Side-chain chemistry of a nanobody against UPF0342 protein TR13x_01550

A helical surface that mixes methionines and aromatic rings with glutamines and charged side chains poses a chemical problem: a binder has to cover the greasy parts without leaving the polar groups beside them buried and unpaired. The site considered here, on the UPF0342 protein TR13x_01550 from Bacillota, is such a surface, and the binder is a nanobody (VHH). All structures are modeled, so every effect on binding is a prediction rather than a measurement.

Target sequence: MNVYDAAHNLARAIKNSDEYKEYLRKQEKVFANEKTREMVIDFRKKTMEVQMEQMTGKEVSQEKLEQLKKIEEIIMSNPVIREFFMAEMRFGQMMSDIYKILGESINIDLGIEDNIR

Starting nanobody: QVQLQESGGGLVQPGGSLRLSCAASGFPFSTAIMSWVRQAPGEGREWVSDILSSGDTTAYADSVKGRFTIARDNVKNTLYLLMDSLKSDDTAVYYCARNNPSSGPLDYGAGHWGQGTQVTVSS

Predicted starting complex, target first:
């Protein structure tokens, strides 16, 4: 089996996984409703903004922190949105495991030749 | 350098208790939603619990409701899981995980969880 056939087989296995199917199902429920879709988009934007400011060492205003807390409460009180985030995390963890398997198996030596024998 | 380091696992009898800790560094812990995830031998990873950034709001998988308590200390950048009334089904490696807001599941990459701590409930 060549490398590209193996990659297609992996993609097929991912698409058949419970994690992928559940993610798509939960995403559809969230995005079919304009209100829940906008809540998710707004939450992602506000969280990214606050975390980017924190990573650059800026003091984040208390107003922004309180807005984020309010959005988090709304998001987690909505079971459709909460189930979507849980499904996204589970699928994302599966994808991260796959990337870890690939990275550990391929062993790329970035500047040190190892003379083992 | 994002780091999550779990500790506090061990061997315990059914009905016993354990407290897990996760020390976090290298990212904005105080505004991250944090989770506990577990993996039993031969199984996929199972979500256990979430806690919002302030610590005021939590969620639990049905299998652990009423027995497990998630908590956080944003001053010490530490996440906790208090496990009571442990059962053999709770035997697993427990991972501390951060939930970044993401543009999709492919953003959940390296540094999203630690190396895990083993919890074994005696057979």
């Amino acid at each position: 089996m060549n490398v590209y056939d193996a990659a297609h087989n992996l993609a097929r296995a991912i698409k058949n996984s419970d994690e992928y199917k559940e993610y798509l199902r939960k995403q559809e429920k969230v995005f079919a409703n304009e209100k829940t879709r906008e809540m998710v988009i707004d939450f992602r934007k506000k969280t990214m903004e606050v975390q980017m400011e924190q990573m650059t060492g800026k003091e984040v205003s208390q107003e922004k922190l309180e807005q984020l807390k309010k959005i988090e409460e709304i998001i987690m009180s909505n079971p459709v949105i909460r189930e979507f985030f849980m499904a996204e995390m589970r699928f994302g963890q599966m994808m991260s495991d796959i990337y870890k398997i690939l990275g550990e198996s391929i062993n790329i030596d970035l500047g040190i030749e190892d003379n083992i024998r | 350098q994002v780091q999550l380091q779990e500790s506090g696992g061990g061997l315990v009898q059914p009905g016993g208790s354990l407290r897990l800790s996760c020390a976090a560094s290298g990212f904005p812990f105080s505004t991250a939603i944090m989770s506990w995830v577990r993996q039993a031998p031969g199984e996929g990873r199972e979500w256990v619990s979430d806690i919002l950034s302030s610590g005021d709001t939590t969620a639990y998988a049905d299998s652990v409701k009423g027995r497990f308590t998630i908590a956080r200390d944003n001053v010490k950048n530490t996440l906790y899981l208090l496990m009571d009334s442990l059962k053999s089904d709770d035997t697993a490696v427990y991972y501390c995980a951060r939930n970044n807001p993401s543009s999709g599941p492919l953003d959940y990459g390296a540094g999203h969880w630690g190396q895990g701590t083993q919890v074994t409930v005696s057979s």

Residues are numbered sequentially along each chain, not by an antibody scheme. Each step makes one or more changes to the parent sequence, meaning the best design up to that point, and is compared with it.

The first step changes binder leucine 52 to tyrosine, proline 105 to isoleucine and tyrosine 108 to arginine, and is computed to be unfavorable. In the parent, Leu52 of CDR2 lies against target Glu72, Glu73 and Met76. In CDR3, Pro105 meets target Tyr23, Glu88 and Phe91, while Tyr108 covers target Glu88, Met89 and Gly92. The variant cannot be placed reliably, so the cause stays open.

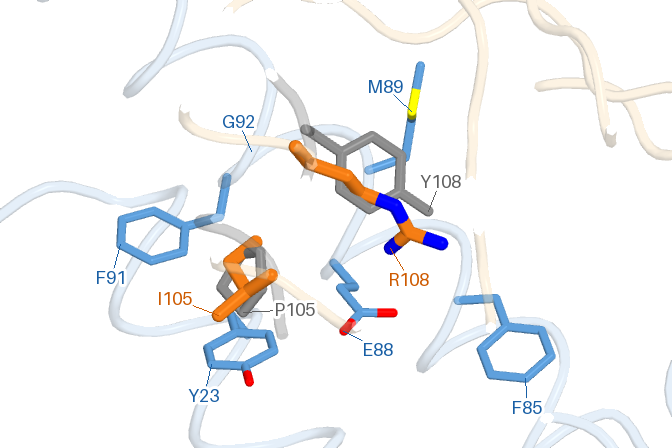
Proline 105 to isoleucine and tyrosine 108 to arginine, with old side chains gray, new ones orange and target residues, including Tyr23, Glu88 and Phe91, blue. Here and below, any dashes link polar atoms that lie close in one sampled model; the text follows the consensus of the predictions, so the two can differ.

Changing serine 53 to threonine and threonine 57 to leucine, both in CDR2, is computed to be strongly unfavorable. Ser53 hydrogen-bonds to target Glu72, and Thr57 to target Glu73. A leucine side chain cannot hydrogen-bond, which may contribute, but there is no dependable model of this complex.

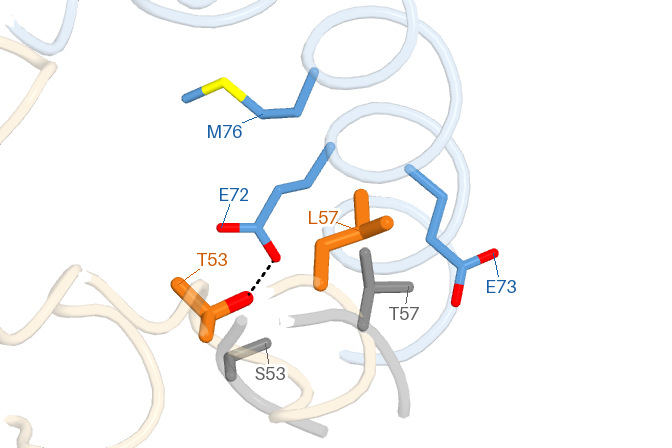
Serine 53 to threonine and threonine 57 to leucine, near target Glu72, Glu73 and Met76.

Serine 53 to alanine, proline 105 to valine and leucine 106 to glycine are together computed to be very unfavorable. They remove a hydroxyl next to target Glu72, the proline ring, and the CDR3 side chain that touches target Met95. The binding geometry is uncertain, and any of these losses could matter.

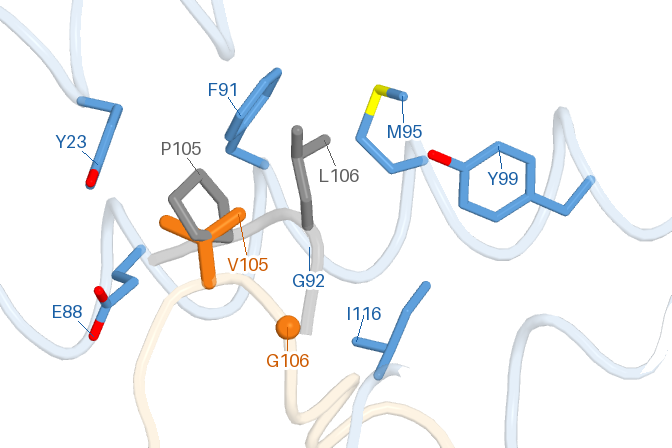
Proline 105 to valine and leucine 106 to glycine, with target Tyr23, Phe91 and Met95.

For proline 28 to alanine with serine 54 to threonine, the computed effect is unfavorable. Pro28 in CDR1 rests on target Gln51, Gln54 and Met55, and Ser54 in CDR2 on target Lys69. Alanine offers less surface and a looser backbone, though without a trustworthy pose that explanation is tentative.

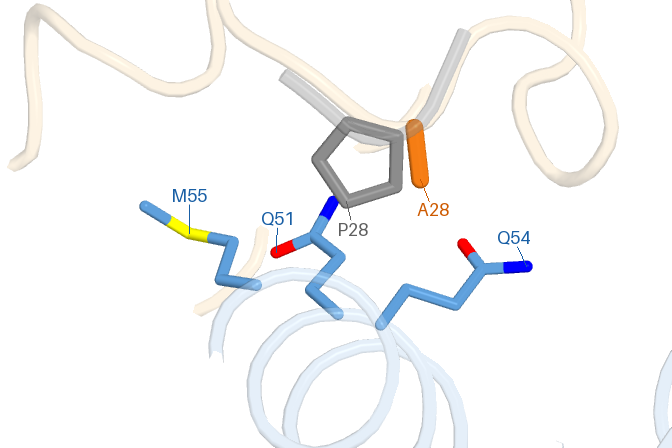
Proline 28 to alanine, beside target Gln51, Gln54 and Met55.

The next step combines proline 28 to tyrosine, isoleucine 33 to lysine and serine 102 to asparagine, and is computed to be strongly unfavorable. Ile33 in CDR1 only grazes target Phe43 and Glu72, while Ser102 in CDR3 has a backbone hydrogen bond with target Arg44. A charge near Phe43 may be costly, but the new contacts are unresolved. The starting design remains the parent sequence.

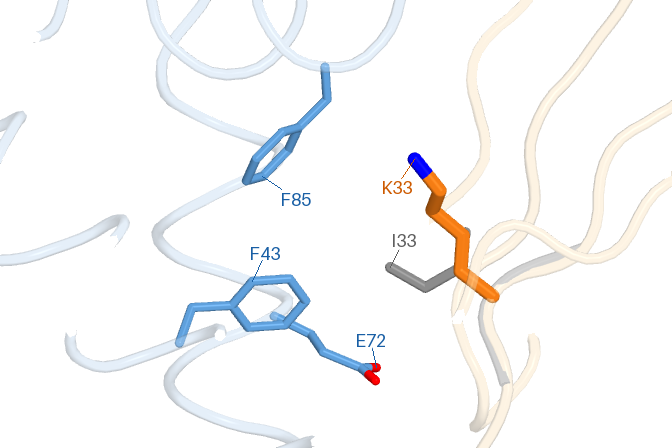
Isoleucine 33 to lysine, laid onto the parent's pose, with target Phe43, Glu72 and Phe85.

On its own, leucine 52 to serine is computed to be strongly favorable. Where leucine presses against target Glu72, Glu73 and Met76, serine touches only Met76, and the nanobody shifts. Binder Ser30 gains a hydrogen bond to target Gln54 and binder Ile33 settles on target Phe43, although binder Arg45 loses its salt bridge to target Asp97. A bulky hydrocarbon probably suits these glutamates poorly, shielding them from water without pairing with them. Ser52 is carried forward.

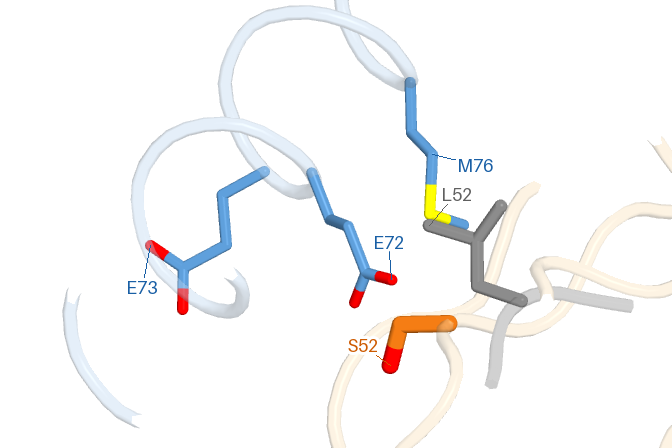
Leucine 52 to serine, facing target Glu72, Glu73 and Met76.

Isoleucine 33 to phenylalanine is computed to be roughly neutral. Isoleucine contacts target Phe43, Glu72 and Met76, whereas the ring reaches Phe43, Phe85 and Met89 in a shifted pose. Binder Arg45 regains its salt bridge but comes near the like charge of target Lys100 and loses a backbone hydrogen bond with target Arg90. Gains and losses seem to cancel, and the change is not kept.

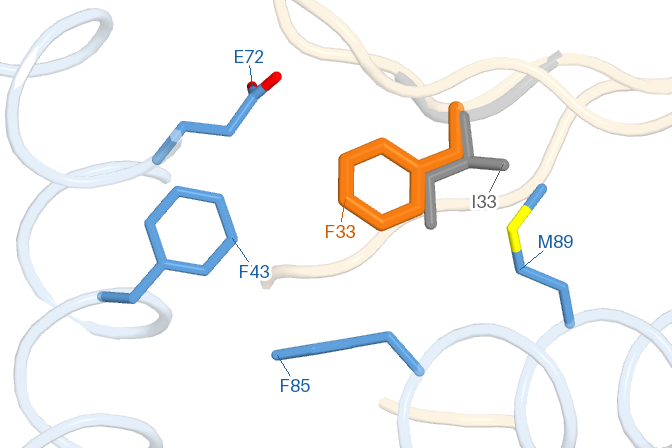
Isoleucine 33 to phenylalanine, with the parent laid onto the new pose, near target Phe43, Phe85 and Met89.

When isoleucine 33 to phenylalanine comes with aspartate 56 to serine and glycine 111 to tyrosine, the result is computed to be favorable. The pose shifts, and Phe33 sits among target Phe43, Met76, Phe85 and Met89. Position 56 in CDR2 trades a salt bridge with target Lys69 for a hydrogen bond to target Glu72, taking a negative charge away from an acidic patch. In CDR3, where glycine has no lasting contact, Tyr111 lies on target Gly92 and forms a backbone hydrogen bond with target Ser96. The credit cannot be divided, and all three enter the parent sequence.

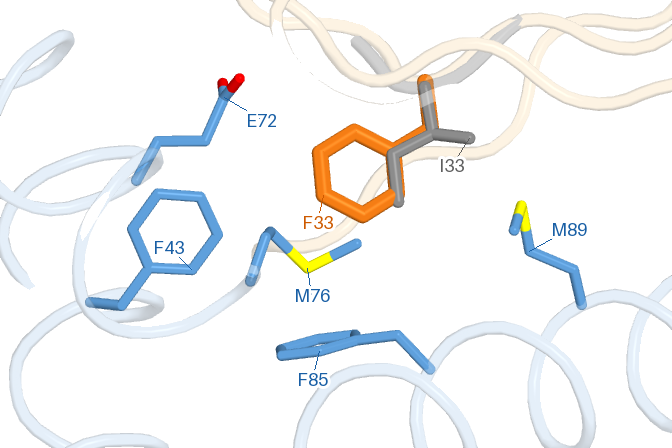
Isoleucine 33 to phenylalanine, with the parent laid onto the new pose, among target Phe43, Met76, Phe85 and Met89.

Alanine 32 to serine, paired with serine 103 to histidine, is computed to be favorable. Ser32 in CDR1 merely brushes target Gln51, and His103 in CDR3 keeps serine's backbone hydrogen bond with target Arg44, so direct contacts explain little. The benefit may be indirect: binder Pro101 now meets target Phe85, and binder Arg98 and Tyr111 engage target Gln93 as binder Ser35 releases it. Both changes are kept.

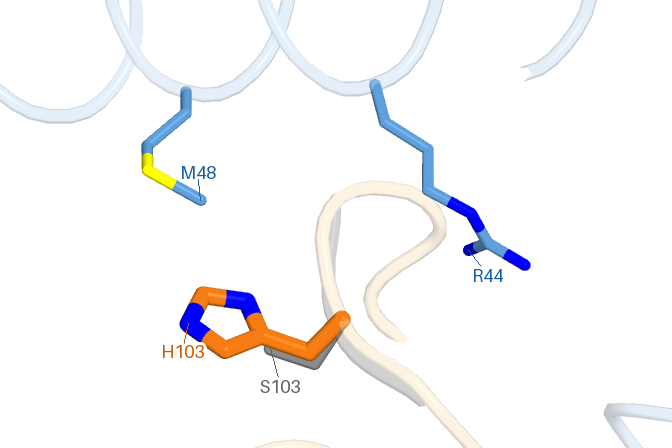
Serine 103 to histidine, near target Arg44 and Met48.

A step with serine 53 to asparagine, serine 54 to glycine and proline 101 to valine is computed to be unfavorable. The backbone hydrogen bonds with target Glu72 survive, but Gly54 loses serine's additional bond to that glutamate and its contact with target Lys69. Val101 in CDR3 exchanges target Phe43 for Met89, and binder His103 lets go of target Arg44. The missing hydroxyl and looser loops are both plausible causes.

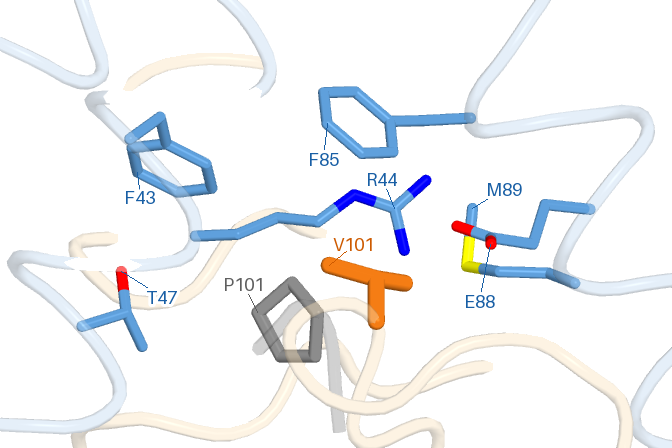
Proline 101 to valine, with target Phe43, Arg44, Phe85 and Met89.

The computed effect of tyrosine 111 to serine is unfavorable. Tyrosine spans target Gly92 and Gln93 and has a backbone hydrogen bond with Ser96, while serine holds no stable contact. The links from binder Arg98 to target Gln93 and from binder Pro101 to target Phe85 also go. A glycine leaves a flat spot on a helix, which a broad ring probably covers better than a short side chain.

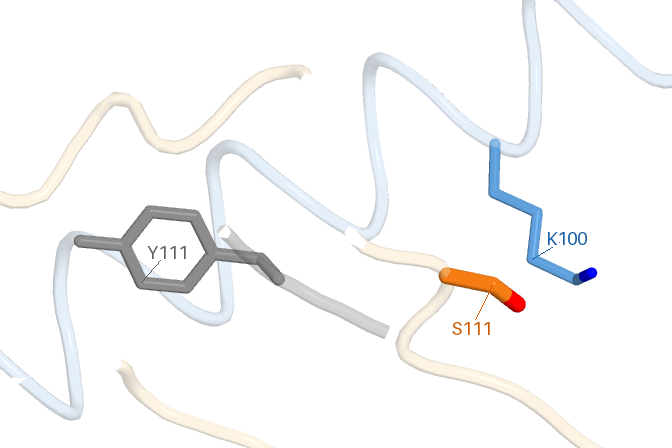
Tyrosine 111 to serine, with the parent laid onto the new pose and target Lys100 drawn.

Taken together, threonine 31 to phenylalanine, proline 105 to serine and tyrosine 111 to glycine are computed to be highly unfavorable. In the parent, Thr31 of CDR1 touches target Val50 and hydrogen-bonds to target Gln51 and Gln54. Three separate contact points are altered at once and no convincing pose emerges, so none can be singled out.

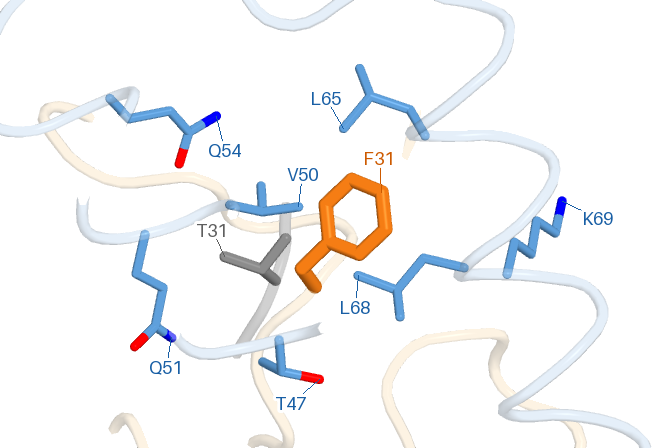
Threonine 31 to phenylalanine, near target Val50, Gln51, Gln54 and Leu68.

Proline 105 to lysine is computed to be strongly unfavorable. Proline nestles against target Tyr23, Glu88 and Phe91, but lysine finds no steady partner, not even the glutamate. Binder Pro101 also comes away from target Phe43 and Phe85. The compact ring probably both fits this aromatic patch and holds CDR3 in shape.

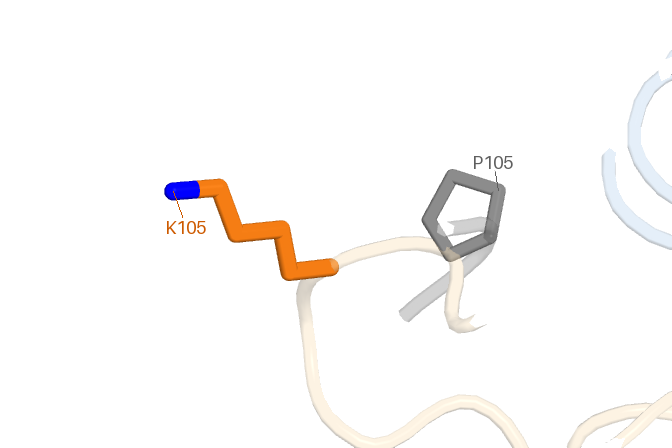
Proline 105 to lysine, with the parent laid onto the new pose and no target residue near enough to draw.

With threonine 31 to tyrosine and serine 102 to glycine, the outcome is computed to be very unfavorable. Tyr31 leaves target Gln51 and Gln54 to hydrogen-bond with Gln62 and Glu66. Gly102 has a backbone bond with target Arg44 in place of serine's contacts with Thr47, Met48 and Gln51. The nanobody moves, and binder Pro28 loses its seat on the target. The new bonds apparently do not repay the losses around target Gln51.

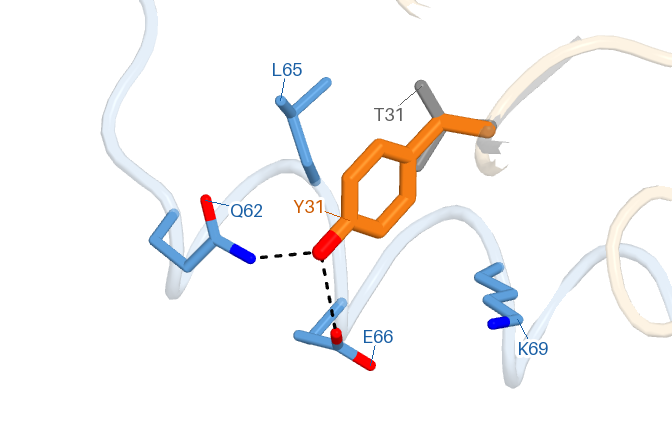
Threonine 31 to tyrosine, with the parent laid onto the new pose, near target Gln62, Leu65, Glu66 and Lys69.

Serine 52 to leucine, serine 54 to aspartate and serine 102 to arginine are jointly computed to be strongly unfavorable. Binder Ser52 and Ser54 both hydrogen-bond to target Glu72 in the parent. A hydrocarbon and a like charge should suit that carboxylate badly, and arginine may crowd target Thr47 and Met48. These are inferences from the parent, since the variant's placement is unreliable.

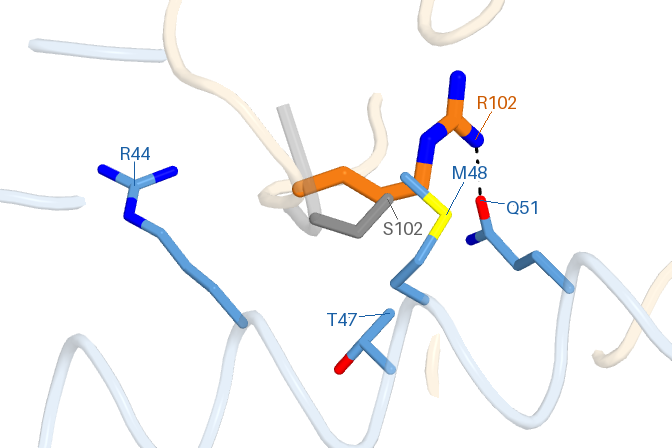
Serine 102 to arginine, beside target Arg44, Thr47, Met48 and Gln51.

Made alone, threonine 31 to tyrosine is computed to be highly unfavorable. The hydrogen bonds to target Gln51 and Gln54 give way to a contact with target Leu65. Nearby, binder Pro28 loses target Gln51 and Met55, and binder Ser30 loses target Gln54. The ring seems too large to let CDR1 lie close to the glutamines.

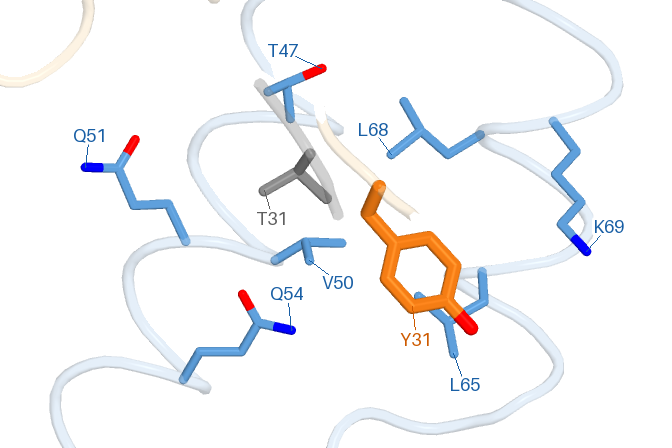
Threonine 31 to tyrosine, with target Gln51, Gln54, Leu65 and Leu68.

For phenylalanine 33 to glutamine, the computed result is strongly unfavorable. Glutamine hydrogen-bonds to target Glu72 but abandons Phe43, Met76, Phe85 and Met89, and binder Trp47 loses contact with target Arg90. Since isoleucine and phenylalanine perform alike in the earlier comparison, hydrophobic character probably matters more here than aromaticity.

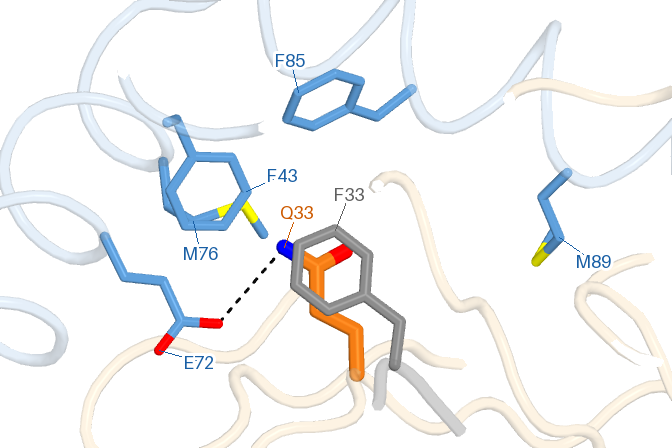
Phenylalanine 33 to glutamine, among target Phe43, Glu72, Met76, Phe85 and Met89.

Combining threonine 31 to tyrosine, serine 52 to leucine and tyrosine 111 to alanine is computed to be very unfavorable. Tyr31 touches target Val50, Gln54, Leu65 and Leu68 without threonine's hydrogen bonds. Leu52 turns from target Glu72 to Met76, Met86 and Met89, and Ala111 keeps only the backbone bond with target Ser96. The added greasy contact does not appear to make up for the lost polar pairing.

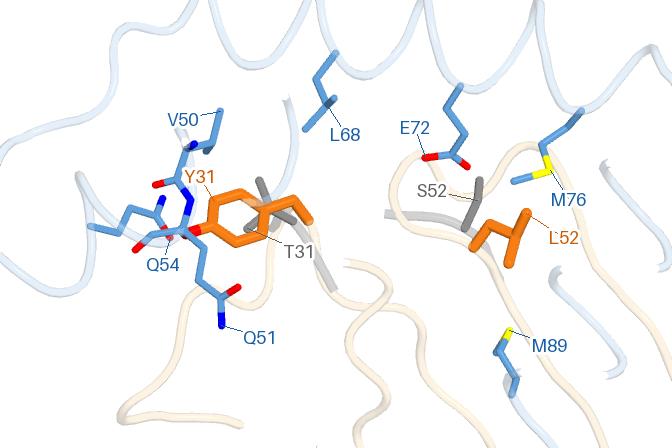
Threonine 31 to tyrosine and serine 52 to leucine, with target Gln51, Gln54, Glu72 and Met76.

The best design overall carries Ser32, Phe33, Ser52, Ser56, His103 and Tyr111, and is computed to be far more favorable than the start.

Its sequence: QVQLQESGGGLVQPGGSLRLSCAASGFPFSTSFMSWVRQAPGEGREWVSDISSSGSTTAYADSVKGRFTIARDNVKNTLYLLMDSLKSDDTAVYYCARNNPSHGPLDYGAYHWGQGTQVTVSS

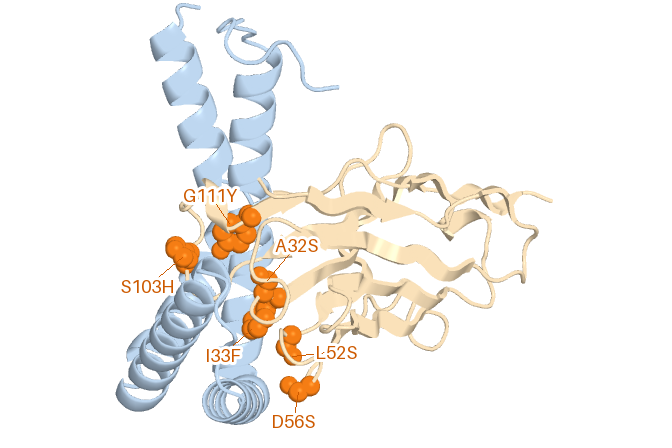
The whole final complex, with the target pale blue, the binder pale orange and side chains that differ from the start as orange spheres.

For this target, the predictions favor small, uncharged hydrogen-bonding residues opposite the polar patches. Binder serines 52, 53, 54 and 56 surround target Glu72, with the clearest evidence at position 52. Binder Thr31, supported by Pro28, Ser30 and Ser102, engages target Gln51 and Gln54.

Elsewhere they favor hydrophobic side chains and rings: phenylalanine or isoleucine at binder position 33 against the cluster around target Phe43, proline at 105 against target Tyr23 and Phe91, and tyrosine at 111 over target Gly92. Binder Pro101 and Leu106 add nonpolar contact, though neither is varied alone. The modeled salt bridges from binder Arg45 and Asp50 to target Asp97 and Arg90, respectively, are not tested directly.

The predictions argue against an aromatic ring at binder position 31, a polar side chain at 33, a bulky hydrophobe at 52, lysine at 105 and a small residue at 111. They also suggest caution with any change that gains a contact of its own while pulling the rest of its loop off the target.